# Designing a minibinder for a STAS/SEC14 domain-containing protein

A valine sits partway along a helix of this target, a small hydrophobic spot with a glutamate one turn away on one side and a lysine one turn away on the other. The target is a STAS/SEC14 domain-containing protein from Cytophagales, possibly just one domain of it, and the starting design is a 70-residue minibinder that lies over that valine.

Target sequence: MSVAEIIDNAQKMEAKSFEALYSKLVAIRVQRQGIPLLNELESDLLKNINSEFDPEKLERLRYLDWKMEFGALTEIEEEESLELAETYETYSVQRLKNLSQLAALRQISLDDLIVQLDIGS

Starting binder: SDWYMRKIERLNENYDPQKEDLVKTVKEIAESLGFSEETIEIYIKGAKLRGGRILISSVVRVILQALRSR

Predicted complex (target, then binder):
Amino acid sequence: MSVAEIIDNAQKMEAKSFEALYSKLVAIRVQRQGIPLLNELESDLLKNINSEFDPEKLERLRYLDWKMEFGALTEIEEEESLELAETYETYSVQRLKNLSQLAALRQISLDDLIVQLDIGS
Amino acid sequence: SDWYMRKIERLNENYDPQKEDLVKTVKEIAESLGFSEETIEIYIKGAKLRGGRILISSVVRVILQALRSR
């Protein structure tokens, strides 16, 4: 249907039908203006979810955890281990929170989102 | 080993004032996903037994694995 046909039909409408059409067009305009914001929010969430923890720090954390199980850490190593562990735990919780937020934004369950993104292996 | 465990306990109590916020966040999300409080506490208890410190990242991993499996 062309714009010209839409305008012609709108001009012929009864007043009640015209007001209903106008209200729906206003709602569509509001929705369109909001779409770029929703896309930005989804993009930011996906970027954060796909952001990996620093692999070198993760390897260091795993090494210090292993050493702690079978030996003694130096005082410097203990402080480093606790700092790395805290950072990794914060990252892990924030990623779970971002996943929950993205699922809510997409109006799906987190179960479905995890399958869509292939997470939890 | 004994001094190490006491140092970890002190650091967990005094070093991370936001540790309760992380645990609370994970609990709230898990409850909203249908995990019982009992199941969540089992996951947290298991994390506390690894390396003598609370590993909330392990709780997150178990939650994600459980969600993928159901």

Every structure and outcome here comes from a prediction model, with no experimental check.

The valine is the target's V93, flanked by E89 and K97. The binder meets this region with its helices 2 and 4, and helix 4 continues toward the target's L110, I114 and D118. All edits are to the binder, and each variant is built on and compared with the baseline, the best design so far.

## 1. What happens with Y to H at position 15 and Q to K at position 18?

Result: Predicted affinity increases, and this variant becomes the baseline.

Position 15, in a binder loop, has no consistent contact as either residue. In helix 2, Q18 has none either, but the longer K18 rests against the target's T90 and hydrogen-bonds to it. That is a plausible source of the gain, although the edits come together and the binder's pose also shifts.

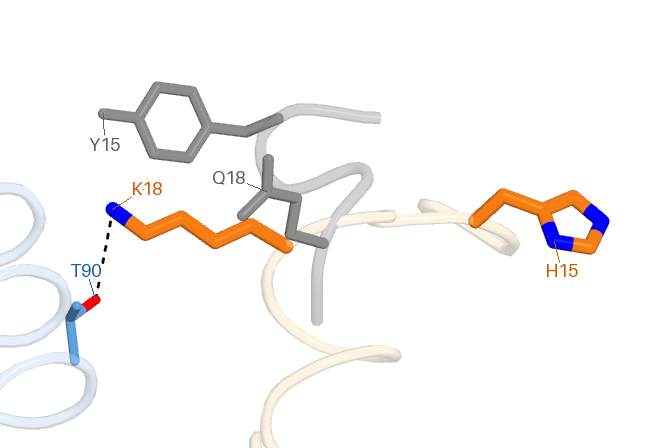
Y15H and Q18K near the target's T90, with the old binder laid onto the new pose, old side chains in gray, new ones in orange and target residues in blue. Each close-up shows one of several predicted models, with close polar atoms joined by dashes; only those that persist from model to model count as bonds in the text.

## 2. How does L to R at position 55 fare?

Result: The edit is predicted to be helpful and is carried forward.

In the loop before the binder's helix 4, L55 only grazes the target's E89. R55 lies against the target's D65 and forms a salt bridge with it. A long, positive side chain seems to suit this acidic area better than leucine, even though binder L22 loses contact with target T90, and binder S57 with target E89.

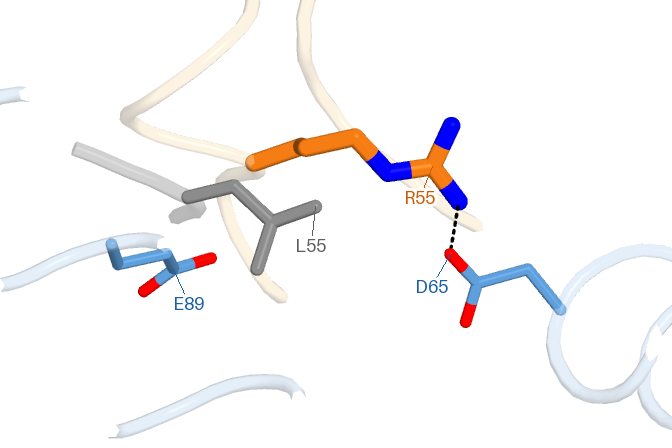
L55R with the target's D65 and E89.

## 3. What does T to I at position 25 do?

Result: Predicted affinity decreases sharply, so the baseline keeps T25.

From helix 2, T25 touches both V93 and K97 on the target. I25 keeps only V93. The binder's L22 and S57 regain the contacts they lost in variant 2, but that does not compensate. Threonine's small, partly polar side chain may fit better where a hydrophobic patch meets a charged residue.

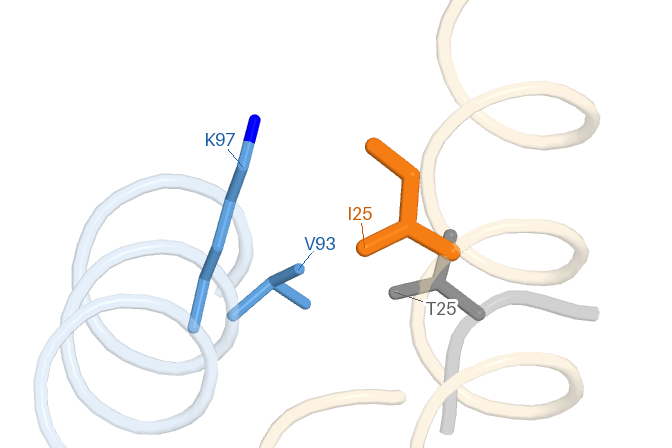
T25I with the target's V93 and K97.

## 4. What about I to V at position 56?

Result: Predicted affinity increases, and V56 joins the baseline.

At the start of helix 4, I56 leans on the target's E89. V56 keeps that contact and adds a backbone hydrogen bond to E89, one that the starting design also has. Being a carbon smaller may help the backbone settle near the glutamate. Binder W3 also picks up target E75, and binder L22 returns to target T90.

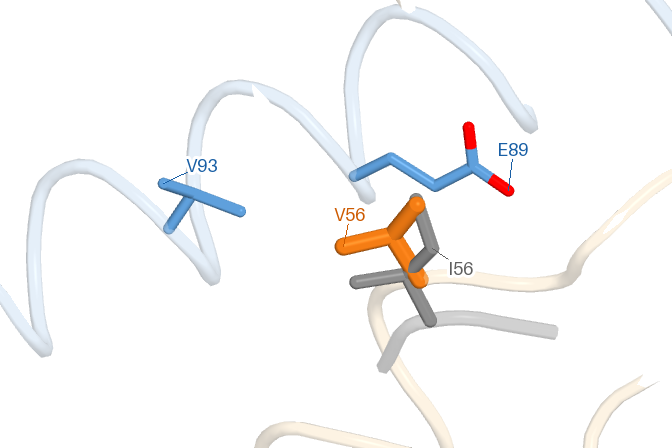
I56V with the target's E89 and V93.

## 5. What follows from R to L at position 55 and S to N at position 57?

Result: The pair is predicted to be very harmful and is dropped.

In the baseline, R55 pairs with the target's D65, while S57 in helix 4 nestles against the target's Y88 and E89. The variant cannot be placed with confidence. Earlier designs dock with L55, which suggests that the larger asparagine crowds its neighbours, but N57 is never tested alone.

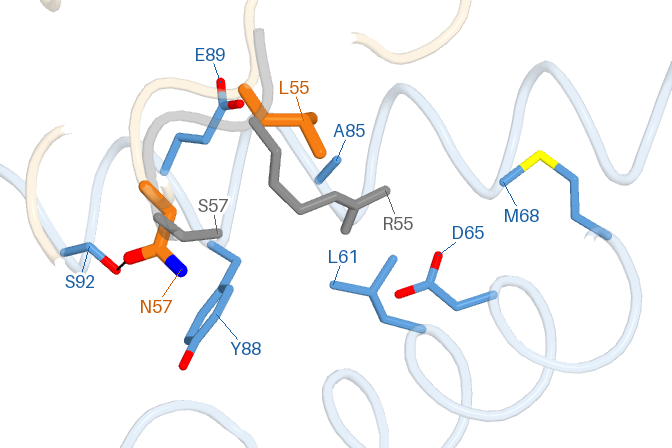
R55L and S57N with the target's L61, D65, M68, A85, Y88, E89 and S92.

## 6. How does L to Q at position 22 turn out?

Result: Predicted affinity decreases steeply, and L22 stays.

This helix 2 leucine covers the target's E89, T90 and V93. With Q22, the model finds no reliable binding arrangement. Glutamine is of similar size but carries a polar amide, so the likely problem is the loss of hydrophobic cover for V93.

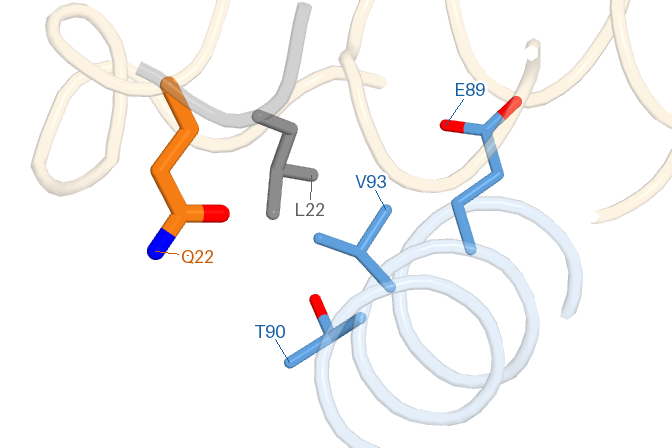
L22Q with the target's E89, T90 and V93, the variant laid onto the earlier design's pose.

## 7. What is the effect of L to T at position 64?

Result: This edit is predicted to be strongly harmful, and the baseline is unchanged.

L64 reaches from helix 4 to the target's I114. With T64, the binder's placement becomes uncertain. Threonine is shorter, more polar and less favorable in a helix, and any of these could weaken this hydrophobic part of the interface.

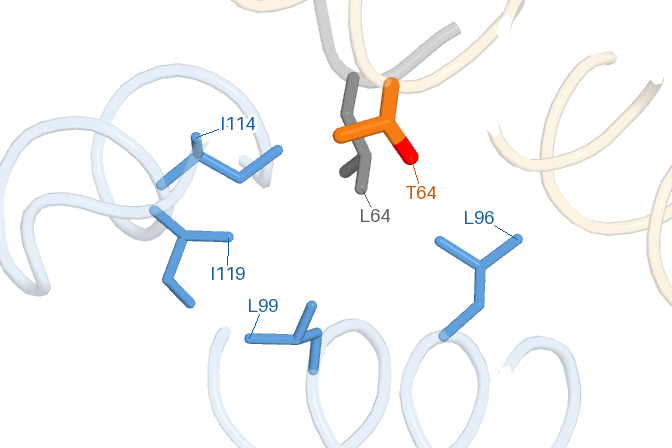
L64T with the target's L96, L99, I114 and I119.

## 8. What happens with R to K at position 55 and R to S at position 70?

Result: Predicted affinity decreases, and both arginines are retained.

K55 preserves the salt bridge to the target's D65. At the binder's C-terminus, R70 bridges to the target's D111, whereas the short, neutral S70 hardly reaches it. That lost charge pair is the more obvious explanation, though lysine may also be a poorer partner for D65.

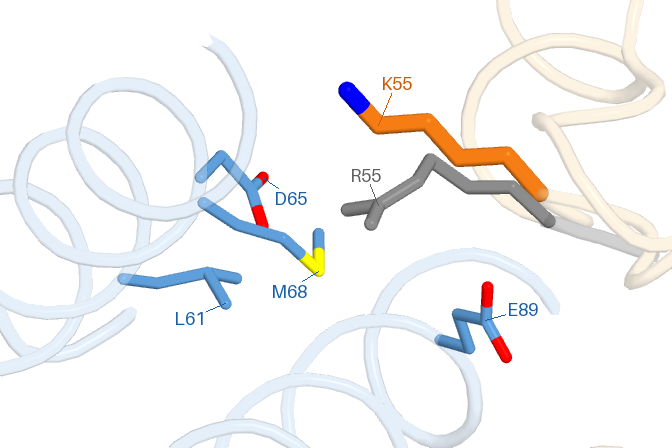
R55K with the target's L61, D65, M68 and E89.

## 9. How does V to I at position 26 fare?

Result: A large decrease in predicted affinity leaves V26 in place.

Both side chains sit in helix 2 against the target's V93. Elsewhere, binder R53 gains target M68 and binder W3 loses target E75. These contacts do not explain so large a drop. One possibility is that this spot has no room for an extra carbon.

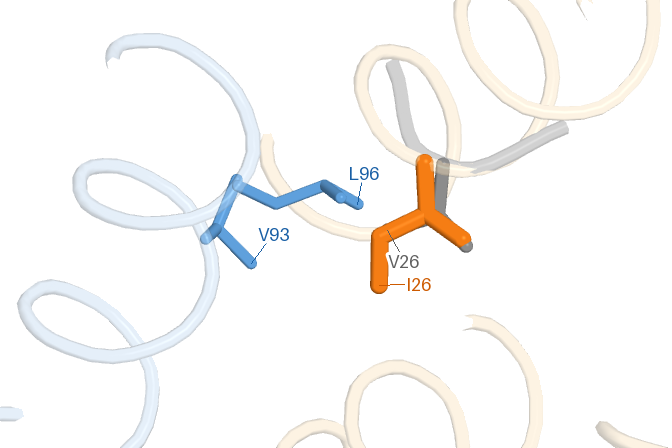
V26I with the target's V93 and L96.

## 10. What does I to V at position 29 do?

Result: The edit is predicted to be very harmful, so I29 remains.

Further along helix 2, I29 spans the target's L96 and K97. The shorter V29 reaches only L96. Lysine's hydrocarbon stem offers a useful packing surface, and isoleucine appears to have the length to use it.

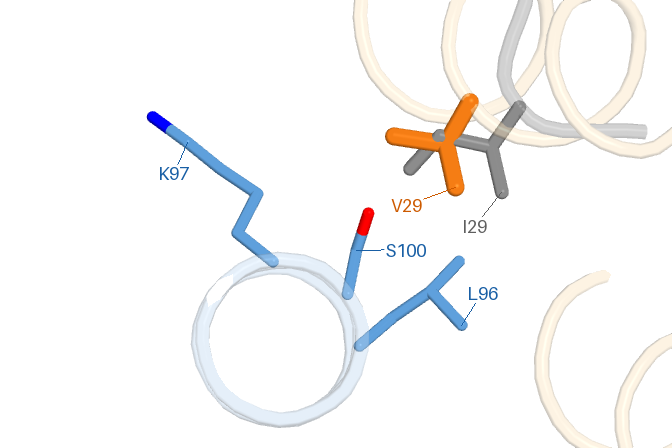
I29V with the target's L96, K97 and S100.

## 11. What about I to V at position 8 and K to Q at position 19?

Result: Predicted affinity increases, and both edits enter the baseline.

Position 8, in helix 1, stays clear of the target as either residue. In helix 2, K19 has a salt bridge to the target's E89 that Q19 gives up. Meanwhile, binder R50 meets target L61 and forms a salt bridge with D65, while binder W3, V56 and V60 lose packing with target E75, E89 and S92, respectively. The new charge pair may offset these losses, but neither edit can be credited separately.

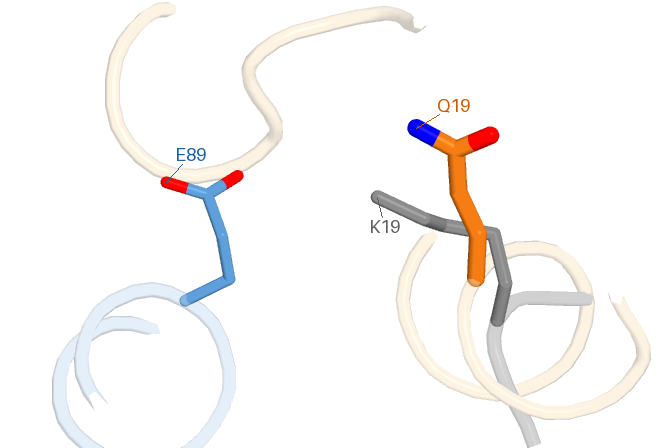
K19Q with the target's E89.

## 12. What follows from W to F at position 3, L to A at position 33 and I to L at position 63?

Result: Together the edits are predicted to be helpful, making this the new baseline.

Position 3, in helix 1, has no lasting contact before or after. In helix 2, A33 only brushes the target's L110, where L33 packs against it. In helix 4, L63 reaches the target's L96, which I63 does not.

Binder V26 also gains target L96, and binder I29 gains target S100. Binder R53 forms a salt bridge with target E89, while R50 lets go of L61 and D65. Closer packing around L96 may account for the gain, though the edits' individual shares are unknown.

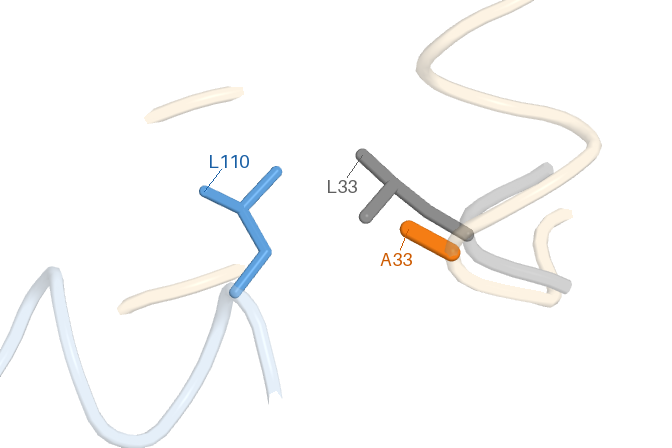
L33A with the target's L110.

## 13. How do D to L at position 2 and Q to R at position 65 turn out?

Result: Predicted affinity holds about steady, and the baseline stands.

Neither D2 nor L2, in helix 1, engages the target. The binder's position 65, in helix 4, only skims the target's G120 as glutamine or arginine, so the added charge finds no partner.

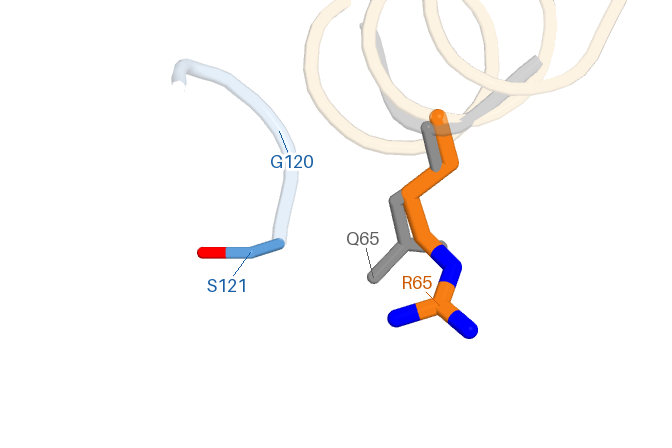
Q65R with the target's G120 and S121.

## 14. What happens with G to P at position 51, I to F at position 54 and Q to R at position 65?

Result: The combination is predicted to be harmless, but with no clear gain it is not kept.

In the binder's loop, P51 grazes the target's E69 where G51 has no stable contact, and F54 stays as marginal to the target's E89 as I54. R65 again just skims target G120. Binder R53 trades its E89 salt bridge for a hydrogen bond to target S81 and packing with L82, while binder Q19 hydrogen-bonds to E89. These exchanges may roughly cancel.

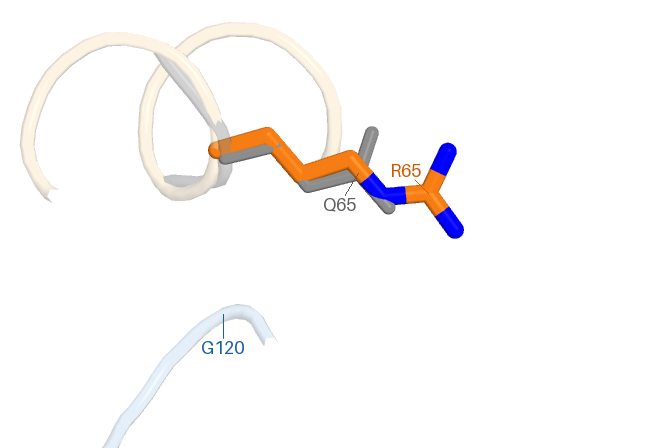
Q65R with the target's G120.

## 15. What is the effect of N to L at position 12 and V to L at position 62?

Result: Predicted affinity is essentially unchanged, and neither edit is adopted.

Position 12 in helix 1 and position 62 in helix 4 make no regular target contact before or after. Binder F3 gains target E79 and L82, and binder R53 also meets L82, but these extra contacts bring no clear benefit.

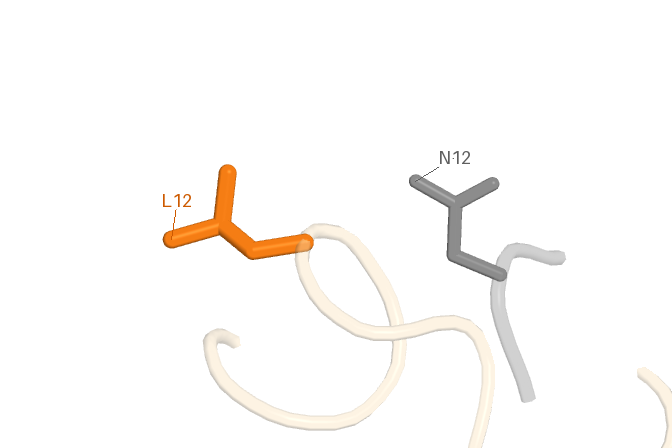
N12L, with the old binder laid onto the new pose and no target residue close enough to draw.

## 16. How does R to P at position 6 fare?

Result: The edit is predicted to be harmless, and the baseline keeps R6.

Neither residue holds a contact with the target. Proline often disrupts helices, but this part of helix 1 seems to matter little to the modelled interface.

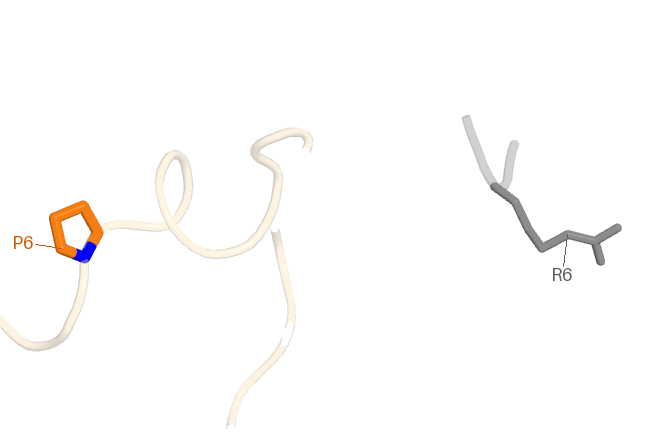
R6P, with the old binder laid onto the new pose and no target residue close enough to draw.

## 17. What does V to R at position 56 do?

Result: Predicted affinity decreases greatly, and V56 stays.

V56 rests against the target's E89 and hydrogen-bonds to it through the backbone. R56 yields no trustworthy pose, despite having the opposite charge to E89. Since valine also outperforms isoleucine here, limited space probably matters more than charge.

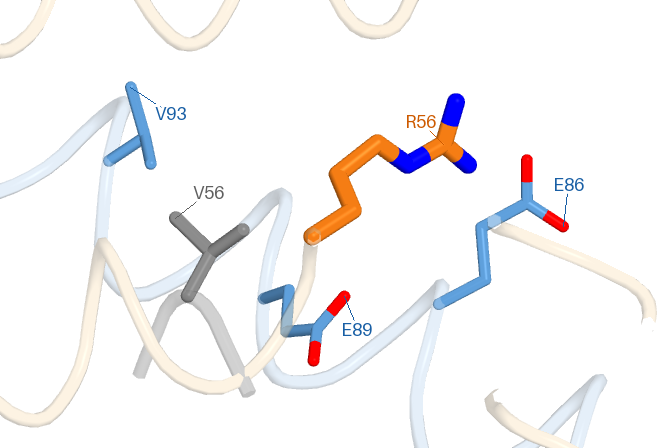
V56R with the target's E86, E89 and V93, the variant laid onto the earlier design's pose.

## The resulting design

Variant 12 is the best overall, with a confidently modelled interface and much higher predicted affinity than the start. It carries the edits from variants 1, 2, 4, 11 and 12.

Final binder: SDFYMRKVERLNENHDPKQEDLVKTVKEIAESAGFSEETIEIYIKGAKLRGGRIRVSSVVRVLLQALRSR

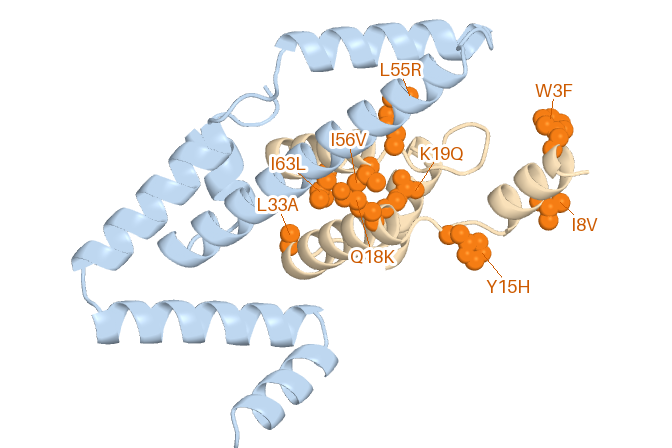
The final complex, with the target in pale blue, the binder in pale orange and the side chains that differ from the start as orange spheres.

## What this target wants from a binder

The predictions favor closely fitted side chains over the target's V93, L96 and K97. In the binder's helix 2, that means leucine at 22, threonine at 25, valine at 26 and isoleucine at 29. From helix 4, V60 and L63 complete the cover of L96, while L64 and L67 continue the hydrophobic face toward the target's L110, I114 and I119.

Beside the target's Y88 and E89, the predictions favor small residues: valine at binder position 56, with its backbone bonded to E89, and probably serine at 57.

Around the edges, the favored design matches arginines to acidic residues. Binder R53, R55, R68 and R70 pair with target E89, D65, D118 and D111, respectively, and R68 also bonds to the backbone of I119. Only the arginine at 55 is shown to help through a single edit.

The models argue against polar replacements at binder positions 22 and 64, extra bulk at 25, 26 and 56, and a shorter side chain at 29. Stripping the charge from position 70 also looks unfavorable. On this target, a single carbon more or less near V93 can change predicted affinity sharply.